A tyrosine on a helix of Doc, the bacterial Death on curing toxin, lay at the center of the site where this nanobody was modelled. All structures and binding effects described here were predicted by computation, and none was measured.

Target sequence: MKIHWSVIAEDDLDAIYDYIAQDQPKNAERFTDKLVDSVEPLQDNPYMGRPVPEAEDRNDVRELIQQGYRILYLVQAEREQIQILTIFHGSLNLAGFPTKPWEV

Starting nanobody: EVQLVESGGGVVQPGRSLRLSCAASGFTVSVAIMHWVRQAPGKGLEWIGNIYPRNYVQYNPSLKSLVTISRDDSTNTLYLQMNSLRAEDTAIYYCAREDFFSEELAYWGKGTLVTVSS

The predicted pose of the binder on its target:
């Protein structure tokens, strides 16, 4: 399957980069490169991520955990595509979000 | 240089509301995890809450109904709204920025004193 990064997920990646780069610019690149690299295996293993607990009954909404961050993605089997929806800190609870990433 | 400057403290009567400001420079507040913390006289530090990118906010459960954390990205400023102030809310109020890797509060302002008194 092909990997497509949503605008929101790209913005999240940029925000993570900027946060780190304020103090440690070289580590910003390393950390964000590792997040990007972690999704590459999804091309051959779309369901390797765990189901998102907050997305009950949605087996197509999955996540990877990388370096304390949750990488949410949607498996679009009909389109042979994986869409990276958002990247956010593991301490956040999606139940508190006004709009769920998979509903846009 | 990272700088945080709190303001808006002072003497207020019990039952009133007060909004504190934290002006940030040397970094973009909207991409950082920012915290409010207070210290009452002779007490330890008490965490009030934090704000993440895209306005996700978490609060100390004991203060949740009394405080609101917000941010104005155009002015690079963090806010703490406090309602129904009580004498026990007398404290020095600090804003702080979390270090990304250690997750410790590495950058602090000097604080602003709030005194709740008749």
């Amino acid at each position: 399957m092909k990997i497509h990064w949503s605008v929101i997920a790209e913005d999240d990646l940029d925000a993570i980069y900027d946060y780190i780069a304020q103090d440690q610019p070289k580590n910003a690149e390393r950390f964000t490169d590792k997040l990007v690299d972690s999704v590459e295996p999804l091309q051959d293993n779309p369901y390797m991520g765990r189901p998102v607990p907050e997305a009950e009954d949605r087996n197509d909404v999955r996540e990877l955990i990388q370096q304390g961050y949750r990488i949410l993605y949607l498996v679009q089997a009909e389109r042979e595509q994986i869409q990276i929806l958002t990247i956010f800190h593991g301490s956040l609870n999606l139940a508190g979000f006004p709009t769920k990433p998979w509903e846009v | 240089e990272v700088q945080l400057v709190e303001s808006g403290g002072g003497v207020v009567q019990p039952g009133r509301s007060l909004r504190l400001s934290c002006a940030a420079s040397g970094f973009t507040v909207s991409v950082a995890i920012m915290h409010w913390v207070r210290q009452a006289p002779g007490k330890g530090l008490e965490w009030i809450g934090n704000i993440y990118p895209r306005n996700y906010v978490q609060y100390n459960p004991s203060l949740k109904s009394l405080v609101t954390i917000s941010r104005d990205d155009s002015t690079n400023t963090l806010y703490l709204q406090m309602n129904s102030l009580r004498a026990e809310d007398t404290a020095i109020y600090y804003c702080a920025r979390e270090d990304f890797f250690s997750e410790e509060l590495a950058y602090w302002g000097k604080g602003t004193l709030v005194t709740v008194s008749s």

That tyrosine, Doc Y19, met the nanobody's V31, A32 and I33 in CDR1 and its E98 and F100 in CDR3. CDR2 reached Doc D12, H89, L92 and F97. Numbering runs sequentially along each chain rather than by an antibody scheme, and residues belong to the nanobody unless assigned to Doc or the target. Each step was built on and compared with the baseline, the best design up to that point.

The first step replaced D with F at position 99 in CDR3, where the aspartate sat near the like charge of Doc D23. Predicted affinity decreased sharply, and no reliable binding pose emerged. Any relief from repulsion may have been outweighed by the difficulty of fitting a bulky ring into the loop.

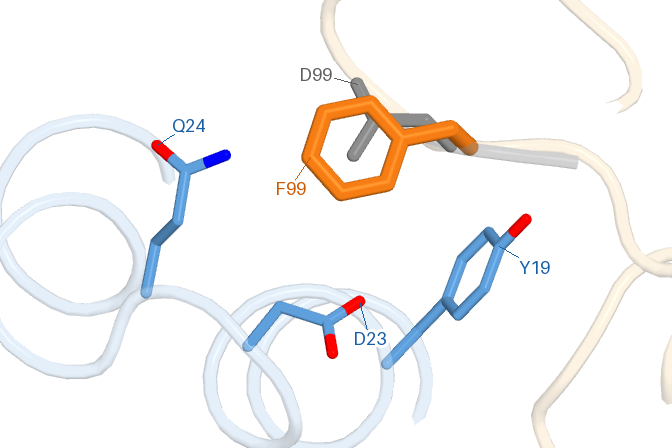
D to F at position 99 is shown with the old side chain gray, the new one orange, and target Y19, D23 and Q24 blue. Dashes in these pictures mark polar contacts in a single prediction; the discussion ignores those that don't recur across predictions.

Step two was Y to L at position 52, a CDR2 tyrosine resting against Doc H89 and L92. This was expected to reduce affinity. Leucine kept only the contact with Doc L92, suggesting that the ring's breadth mattered more than a new hydrogen bond from Q58 to the backbone of Doc S91.

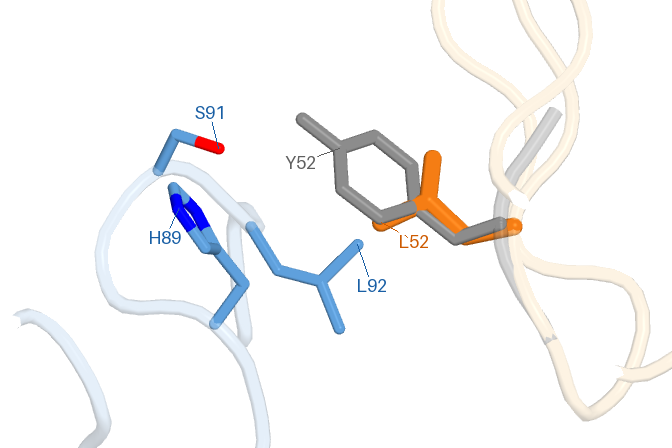
Y to L at position 52 appears with target H89, S91 and L92.

Next came Y to W at position 56, where the CDR2 tyrosine lay against Doc L92 and F97. Predicted affinity was essentially unchanged, and the baseline stood. Tryptophan kept both contacts and also reached Doc F88, but the extra surface apparently added little.

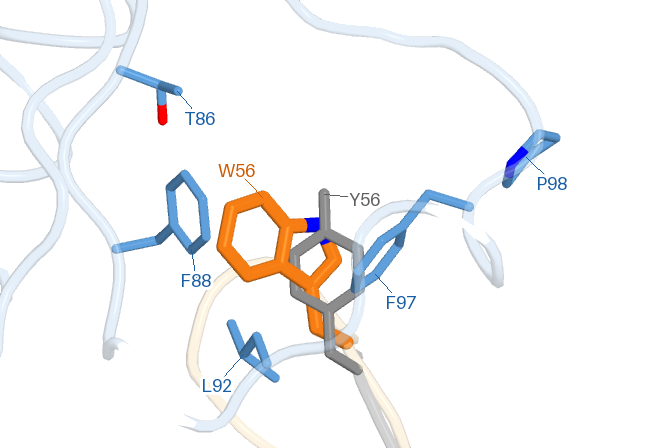
Y to W at position 56 is drawn with target F88, L92 and F97.

Step four made the replacement E to Q at position 98, a CDR3 residue hydrogen-bonded through its backbone to Doc Y19. Predicted affinity increased, and Q98 entered the baseline. The backbone bond persisted, while Q58 gained a hydrogen bond to the backbone of Doc N93. Glutamine has nearly glutamate's shape without its charge, which may suit a site bordered by acidic target residues.

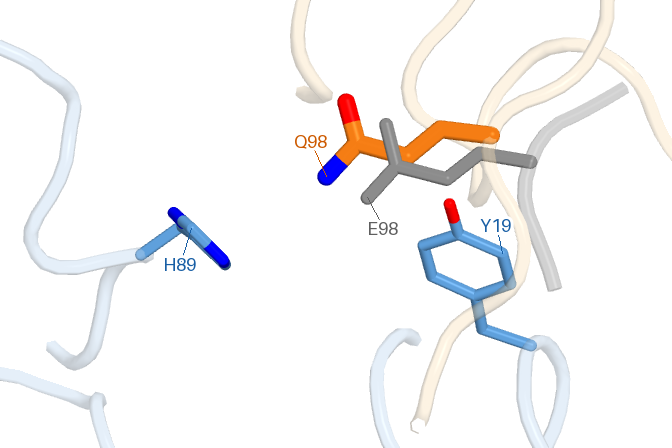
E to Q at position 98 is shown beside target Y19 and H89.

In step five, P to L at position 53 altered a CDR2 residue with no lasting target contact. The replacement was expected to enhance affinity and was carried forward. Leucine only grazed Doc D12, A15 and F97, but the nanobody resettled: I33 reached Doc L92, Y52 met Doc F97, and R54 met Doc I8. In exchange, Y52 left Doc H89 and S91, and Q58 left Doc L92. The benefit was probably indirect, since removing proline frees the backbone to adopt other shapes.

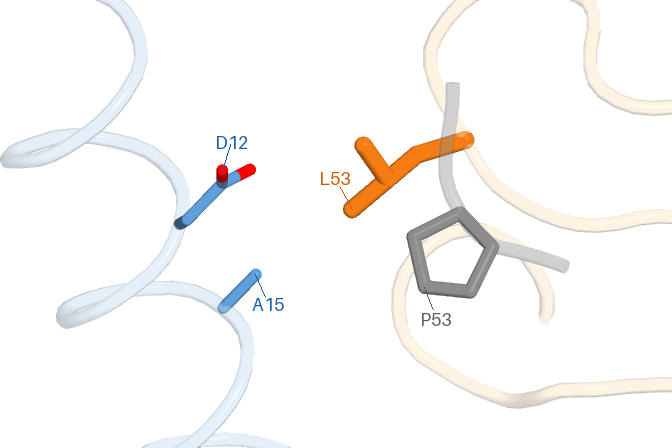
P to L at position 53 appears with target D12 and A15.

Step six combined Y to L at position 52 with E to K at position 103 in CDR3. The tyrosine had contacted Doc L92 and F97, and the glutamate Doc S91. Predicted affinity fell steeply, and the nanobody could not be placed with confidence. L52 had been unfavorable alone in an earlier background, so the charge reversal's share remained uncertain.

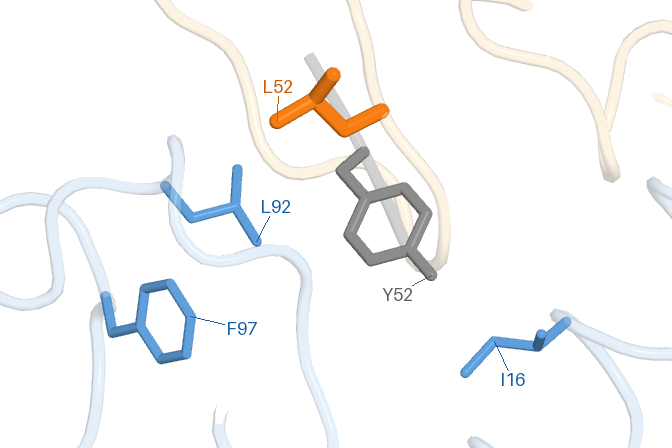
Y to L at position 52 is drawn with target I16, L92 and F97.

Step seven was Q to H at position 58, where the CDR2 glutamine lay along Doc N93 and G96. A large decrease in predicted affinity followed. Histidine contacted Doc L92 and N93 and hydrogen-bonded to the latter's backbone, yet the contacts that I33, Y52 and R54 had gained in step five disappeared. A good local fit may have come at the expense of the wider interface.

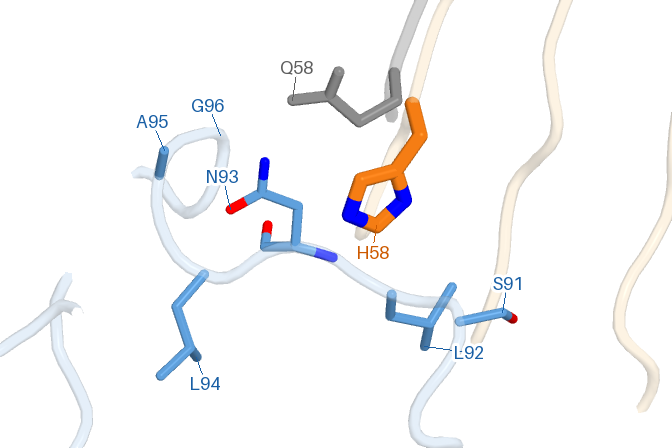
Q to H at position 58 is shown with target L92, N93 and G96.

The eighth step, V to L at position 31, concerned a CDR1 valine nestled against Doc A15, D18 and Y19. It was expected to reduce affinity greatly. No dependable pose was found, but a plausible reading was that this helix face left little room for a longer side chain.

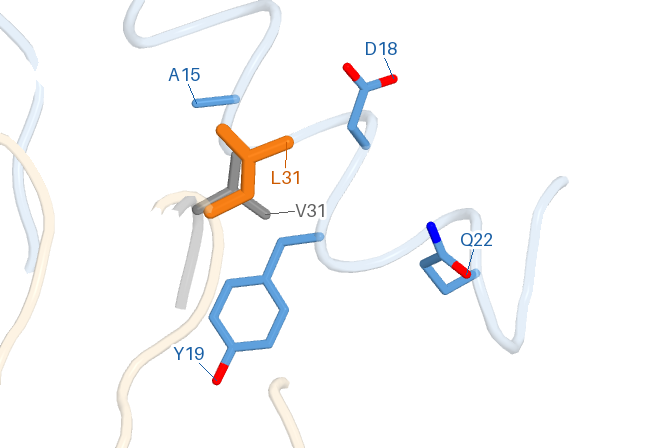
V to L at position 31 appears with target A15, D18, Y19 and Q22.

Step nine tried V to M at position 31, against the same patch of helix. Predicted affinity dropped sharply. Methionine retained only Doc A15 among valine's partners, and I33, Y52 and R54 lost packing as well. With both longer side chains faring poorly, the site appeared to prefer valine's compact, branched shape.

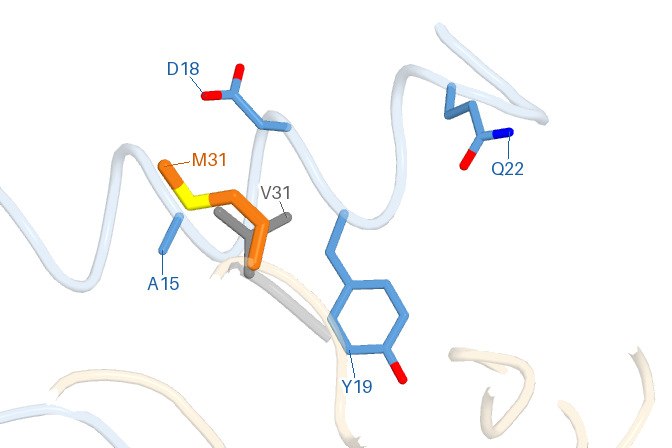
V to M at position 31 is drawn with target A15, D18, Y19 and Q22.

Step ten paired I to Y at position 33 with F to Y at position 100. I33 had touched Doc Y19, H89 and L92, and F100 had touched Doc Y19, I20 and F31, with backbone hydrogen bonds to Doc Y19 and Y69 respectively. Computed affinity decreased greatly, and no trustworthy pose remained. Crowding at position 33 or a buried hydroxyl at position 100 could have been responsible, but the two were not separated.

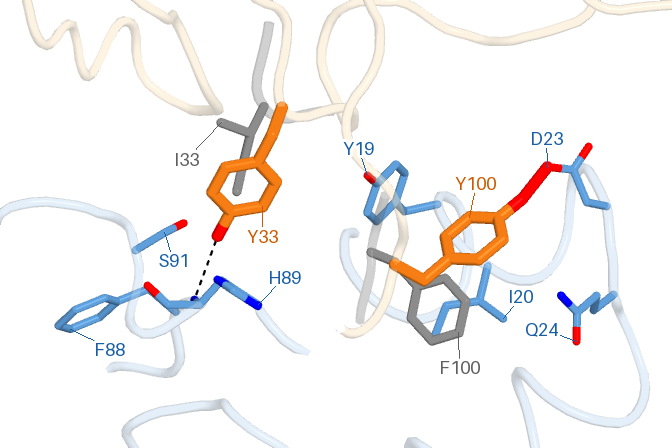
I to Y at position 33 and F to Y at position 100 appear with target Y19, I20 and H89.

In step eleven, Q to V at position 58 replaced the glutamine beside Doc N93 and G96. This was expected to reduce affinity substantially. Valine made no persistent target contact, while N55 lost Doc P98 and Y52 lost Doc F97. Taken with the histidine result, this suggested that the target loop favored glutamine's flexible, polar reach.

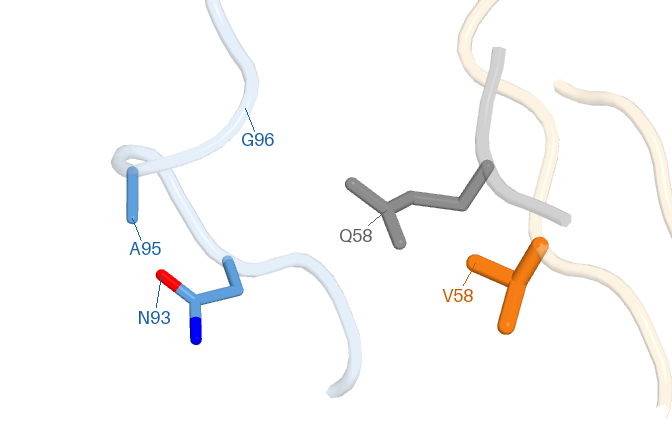
Q to V at position 58 is shown with target N93, A95 and G96.

Step twelve was I to V at position 33, where isoleucine spanned Doc Y19, H89 and L92. The predicted decrease in affinity was large. Valine preserved the packing and backbone bond with Doc Y19 but lost the other partners, and V57 lost its backbone bond to Doc G96. Isoleucine's extra carbon seemed necessary to bridge these parts of the site.

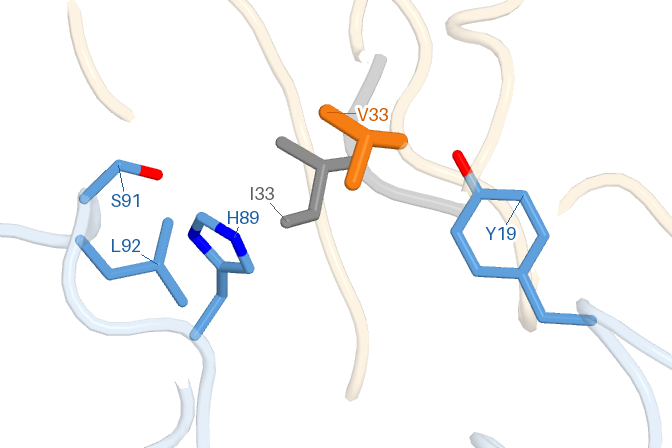
I to V at position 33 appears with target Y19, H89 and L92.

Step thirteen introduced N to I at position 50, a CDR2 asparagine that only brushed Doc L92. Predicted affinity fell far below the baseline. Isoleucine found no stable partner, and the pose moved: T28 and V31 gained backbone bonds to Doc Q22, while F27, V31 and I33 lost packing. The asparagine may have helped position the loops despite touching so little.

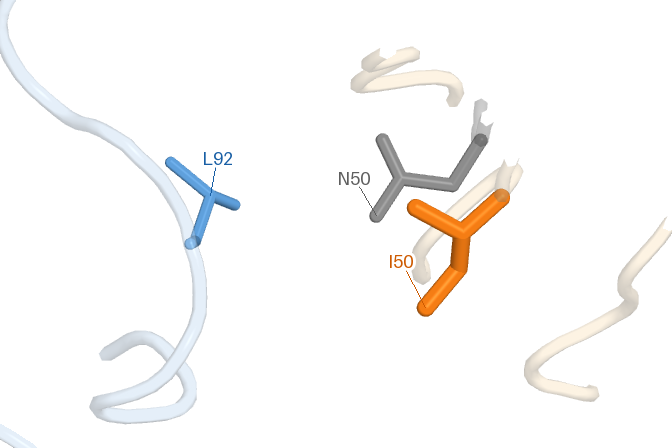
N to I at position 50 is drawn beside target L92.

Step fourteen joined Y to T at position 56 with R to K at position 97 in CDR3. Y56 had covered Doc L92, G96 and F97 and hydrogen-bonded to the backbone of Doc N93, while R97 had formed a salt bridge with Doc D23. Together the replacements were expected to reduce affinity severely. Threonine kept only Doc F97, and lysine skimmed Doc Y19 and Q22, losing the salt bridge despite its positive charge. Either loss could have contributed.

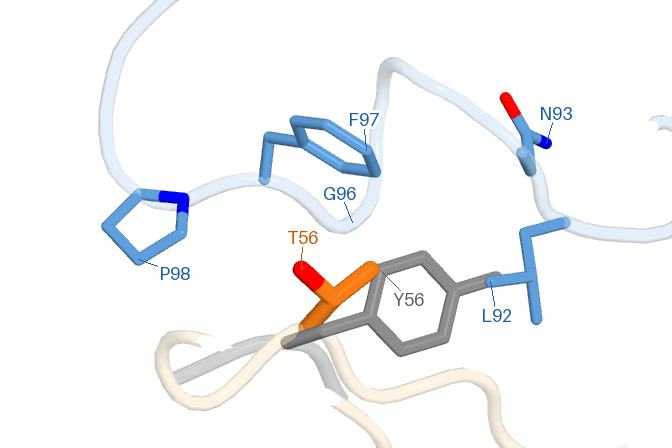
Y to T at position 56 is shown with target L92, N93, G96 and F97.

Step fifteen was Q to V at position 98. In this baseline, glutamine hydrogen-bonded to Doc S91 in addition to its backbone bond with Doc Y19. Predicted affinity decreased. Valine kept only the backbone bond, and F100 and F101 lost theirs to Doc Y69 and H89. Neutrality alone therefore seemed insufficient, with the position preferring an uncharged side chain that could still hydrogen-bond.

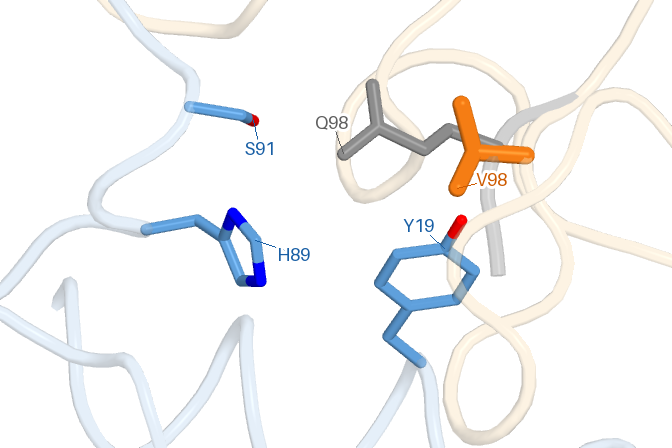
Q to V at position 98 appears with target Y19, H89 and S91.

Step sixteen combined V to L at position 57 in CDR2 with E to A at position 103. V57 had shared a backbone-to-backbone hydrogen bond with Doc G96, and E103 had rested on Doc S91. Predicted affinity increased, and both replacements joined the baseline. Leucine kept the backbone bond, while alanine only lightly met Doc H89 and S91. These contacts did not explain the gain. Shedding a negative charge may have helped, but neither replacement was tested alone.

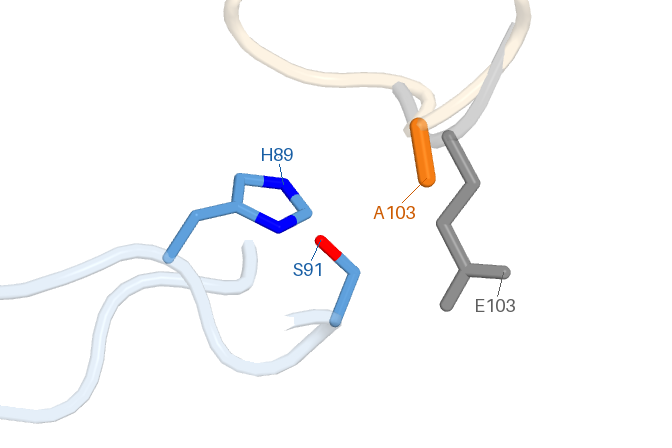
E to A at position 103 is drawn with target H89 and S91.

In step seventeen, I to T at position 33 altered a side chain now lying against Doc Y19 and L92. A steep decrease in affinity was predicted. Threonine held the backbone bond to Doc Y19 but neither packing contact, and R54 lost Doc I8 and T86. It was probably too short and polar for this spot.

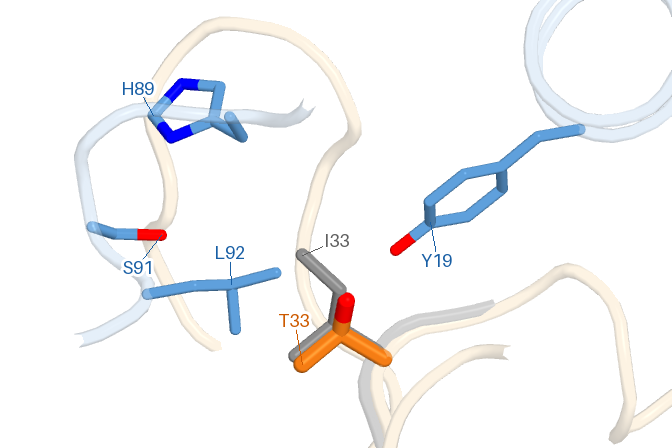
I to T at position 33 is shown with target Y19, H89 and L92.

Step eighteen coupled G to H at position 26 in CDR1 with F to I at position 100. The glycine had grazed Doc Q22, while F100 had contacted Doc Y19, I20 and Q24 and made a backbone bond to Doc Y69. The pair was expected to reduce affinity. Histidine had no regular partner, I100 kept only Doc Y19 and I20, and I33 lost its hold on Doc Y19. The missing ring or the loss of glycine's flexibility could have been the cause.

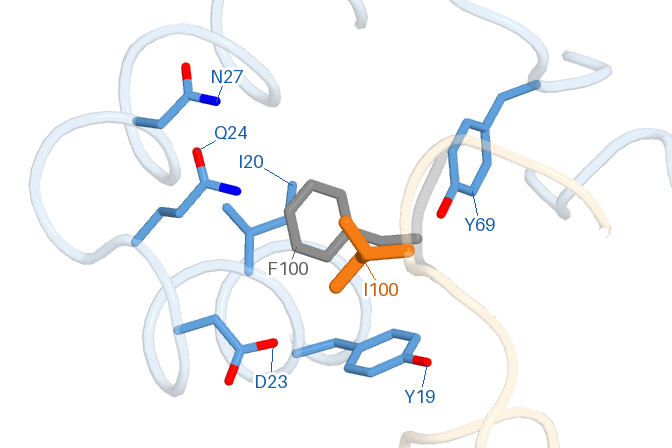
F to I at position 100 appears with target Y19, I20, Q24 and Y69.

Step nineteen was I to L at position 33, where isoleucine touched Doc Y19 and L92 and bonded through its backbone to the former. Predicted affinity decreased. Leucine preserved all these contacts, although Y52 lost Doc F97. The penalty was smaller than with valine or threonine, suggesting that hydrophobic size mattered most and branching refined the fit.

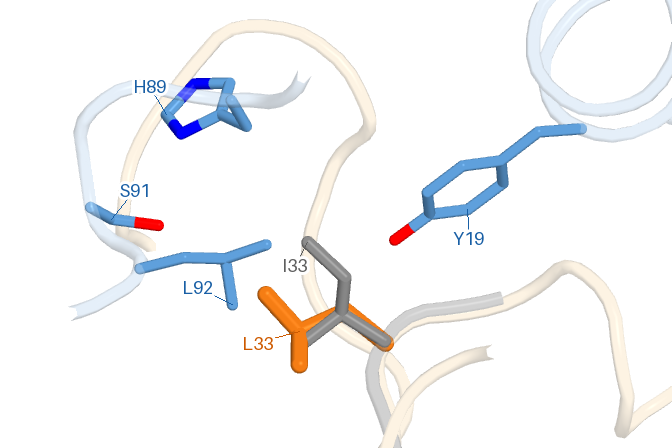
I to L at position 33 is drawn with target Y19, H89 and L92.

The best design overall came from step sixteen, with a predicted affinity far above that of the start. It carried P to L at position 53, V to L at position 57, E to Q at position 98 and E to A at position 103, and its interface was modelled with confidence.

Final nanobody: EVQLVESGGGVVQPGRSLRLSCAASGFTVSVAIMHWVRQAPGKGLEWIGNIYLRNYLQYNPSLKSLVTISRDDSTNTLYLQMNSLRAEDTAIYYCARQDFFSAELAYWGKGTLVTVSS

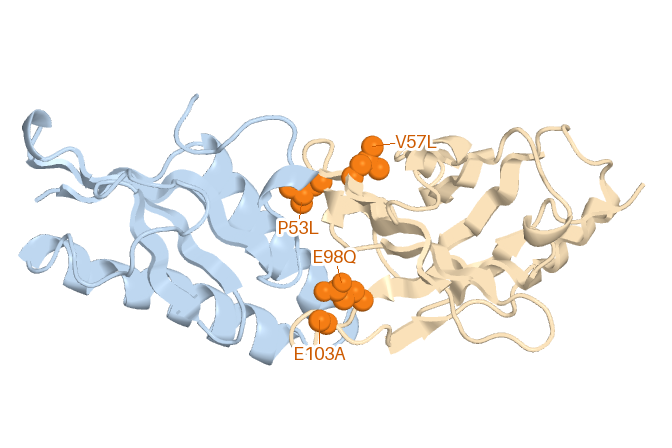
The final complex is shown with the target pale blue, the nanobody pale orange, and side chains differing from the start as orange spheres.

For this target, the predictions favored a close hydrophobic fit around Doc Y19, with compact valine at position 31 and isoleucine at position 33 reaching across to Doc L92. Aromatic Y52 and Y56 covered Doc L92 and F97, and tryptophan was tolerated at position 56. F100 and F101 lay around Doc I20, though neither was varied alone. The preferred polar residues were asparagine at position 50 and glutamine at positions 58 and 98, while R54 and R97 paired with Doc D12 and D23. Leucine was favored over proline at position 53, and L57 and A103 were supported only as a pair. The predictions argued against lengthening position 31, shortening or rebranching position 33, removing the ring at position 52, placing phenylalanine at position 99, and trading the polar residues at positions 50, 58 and 98 for hydrophobic ones.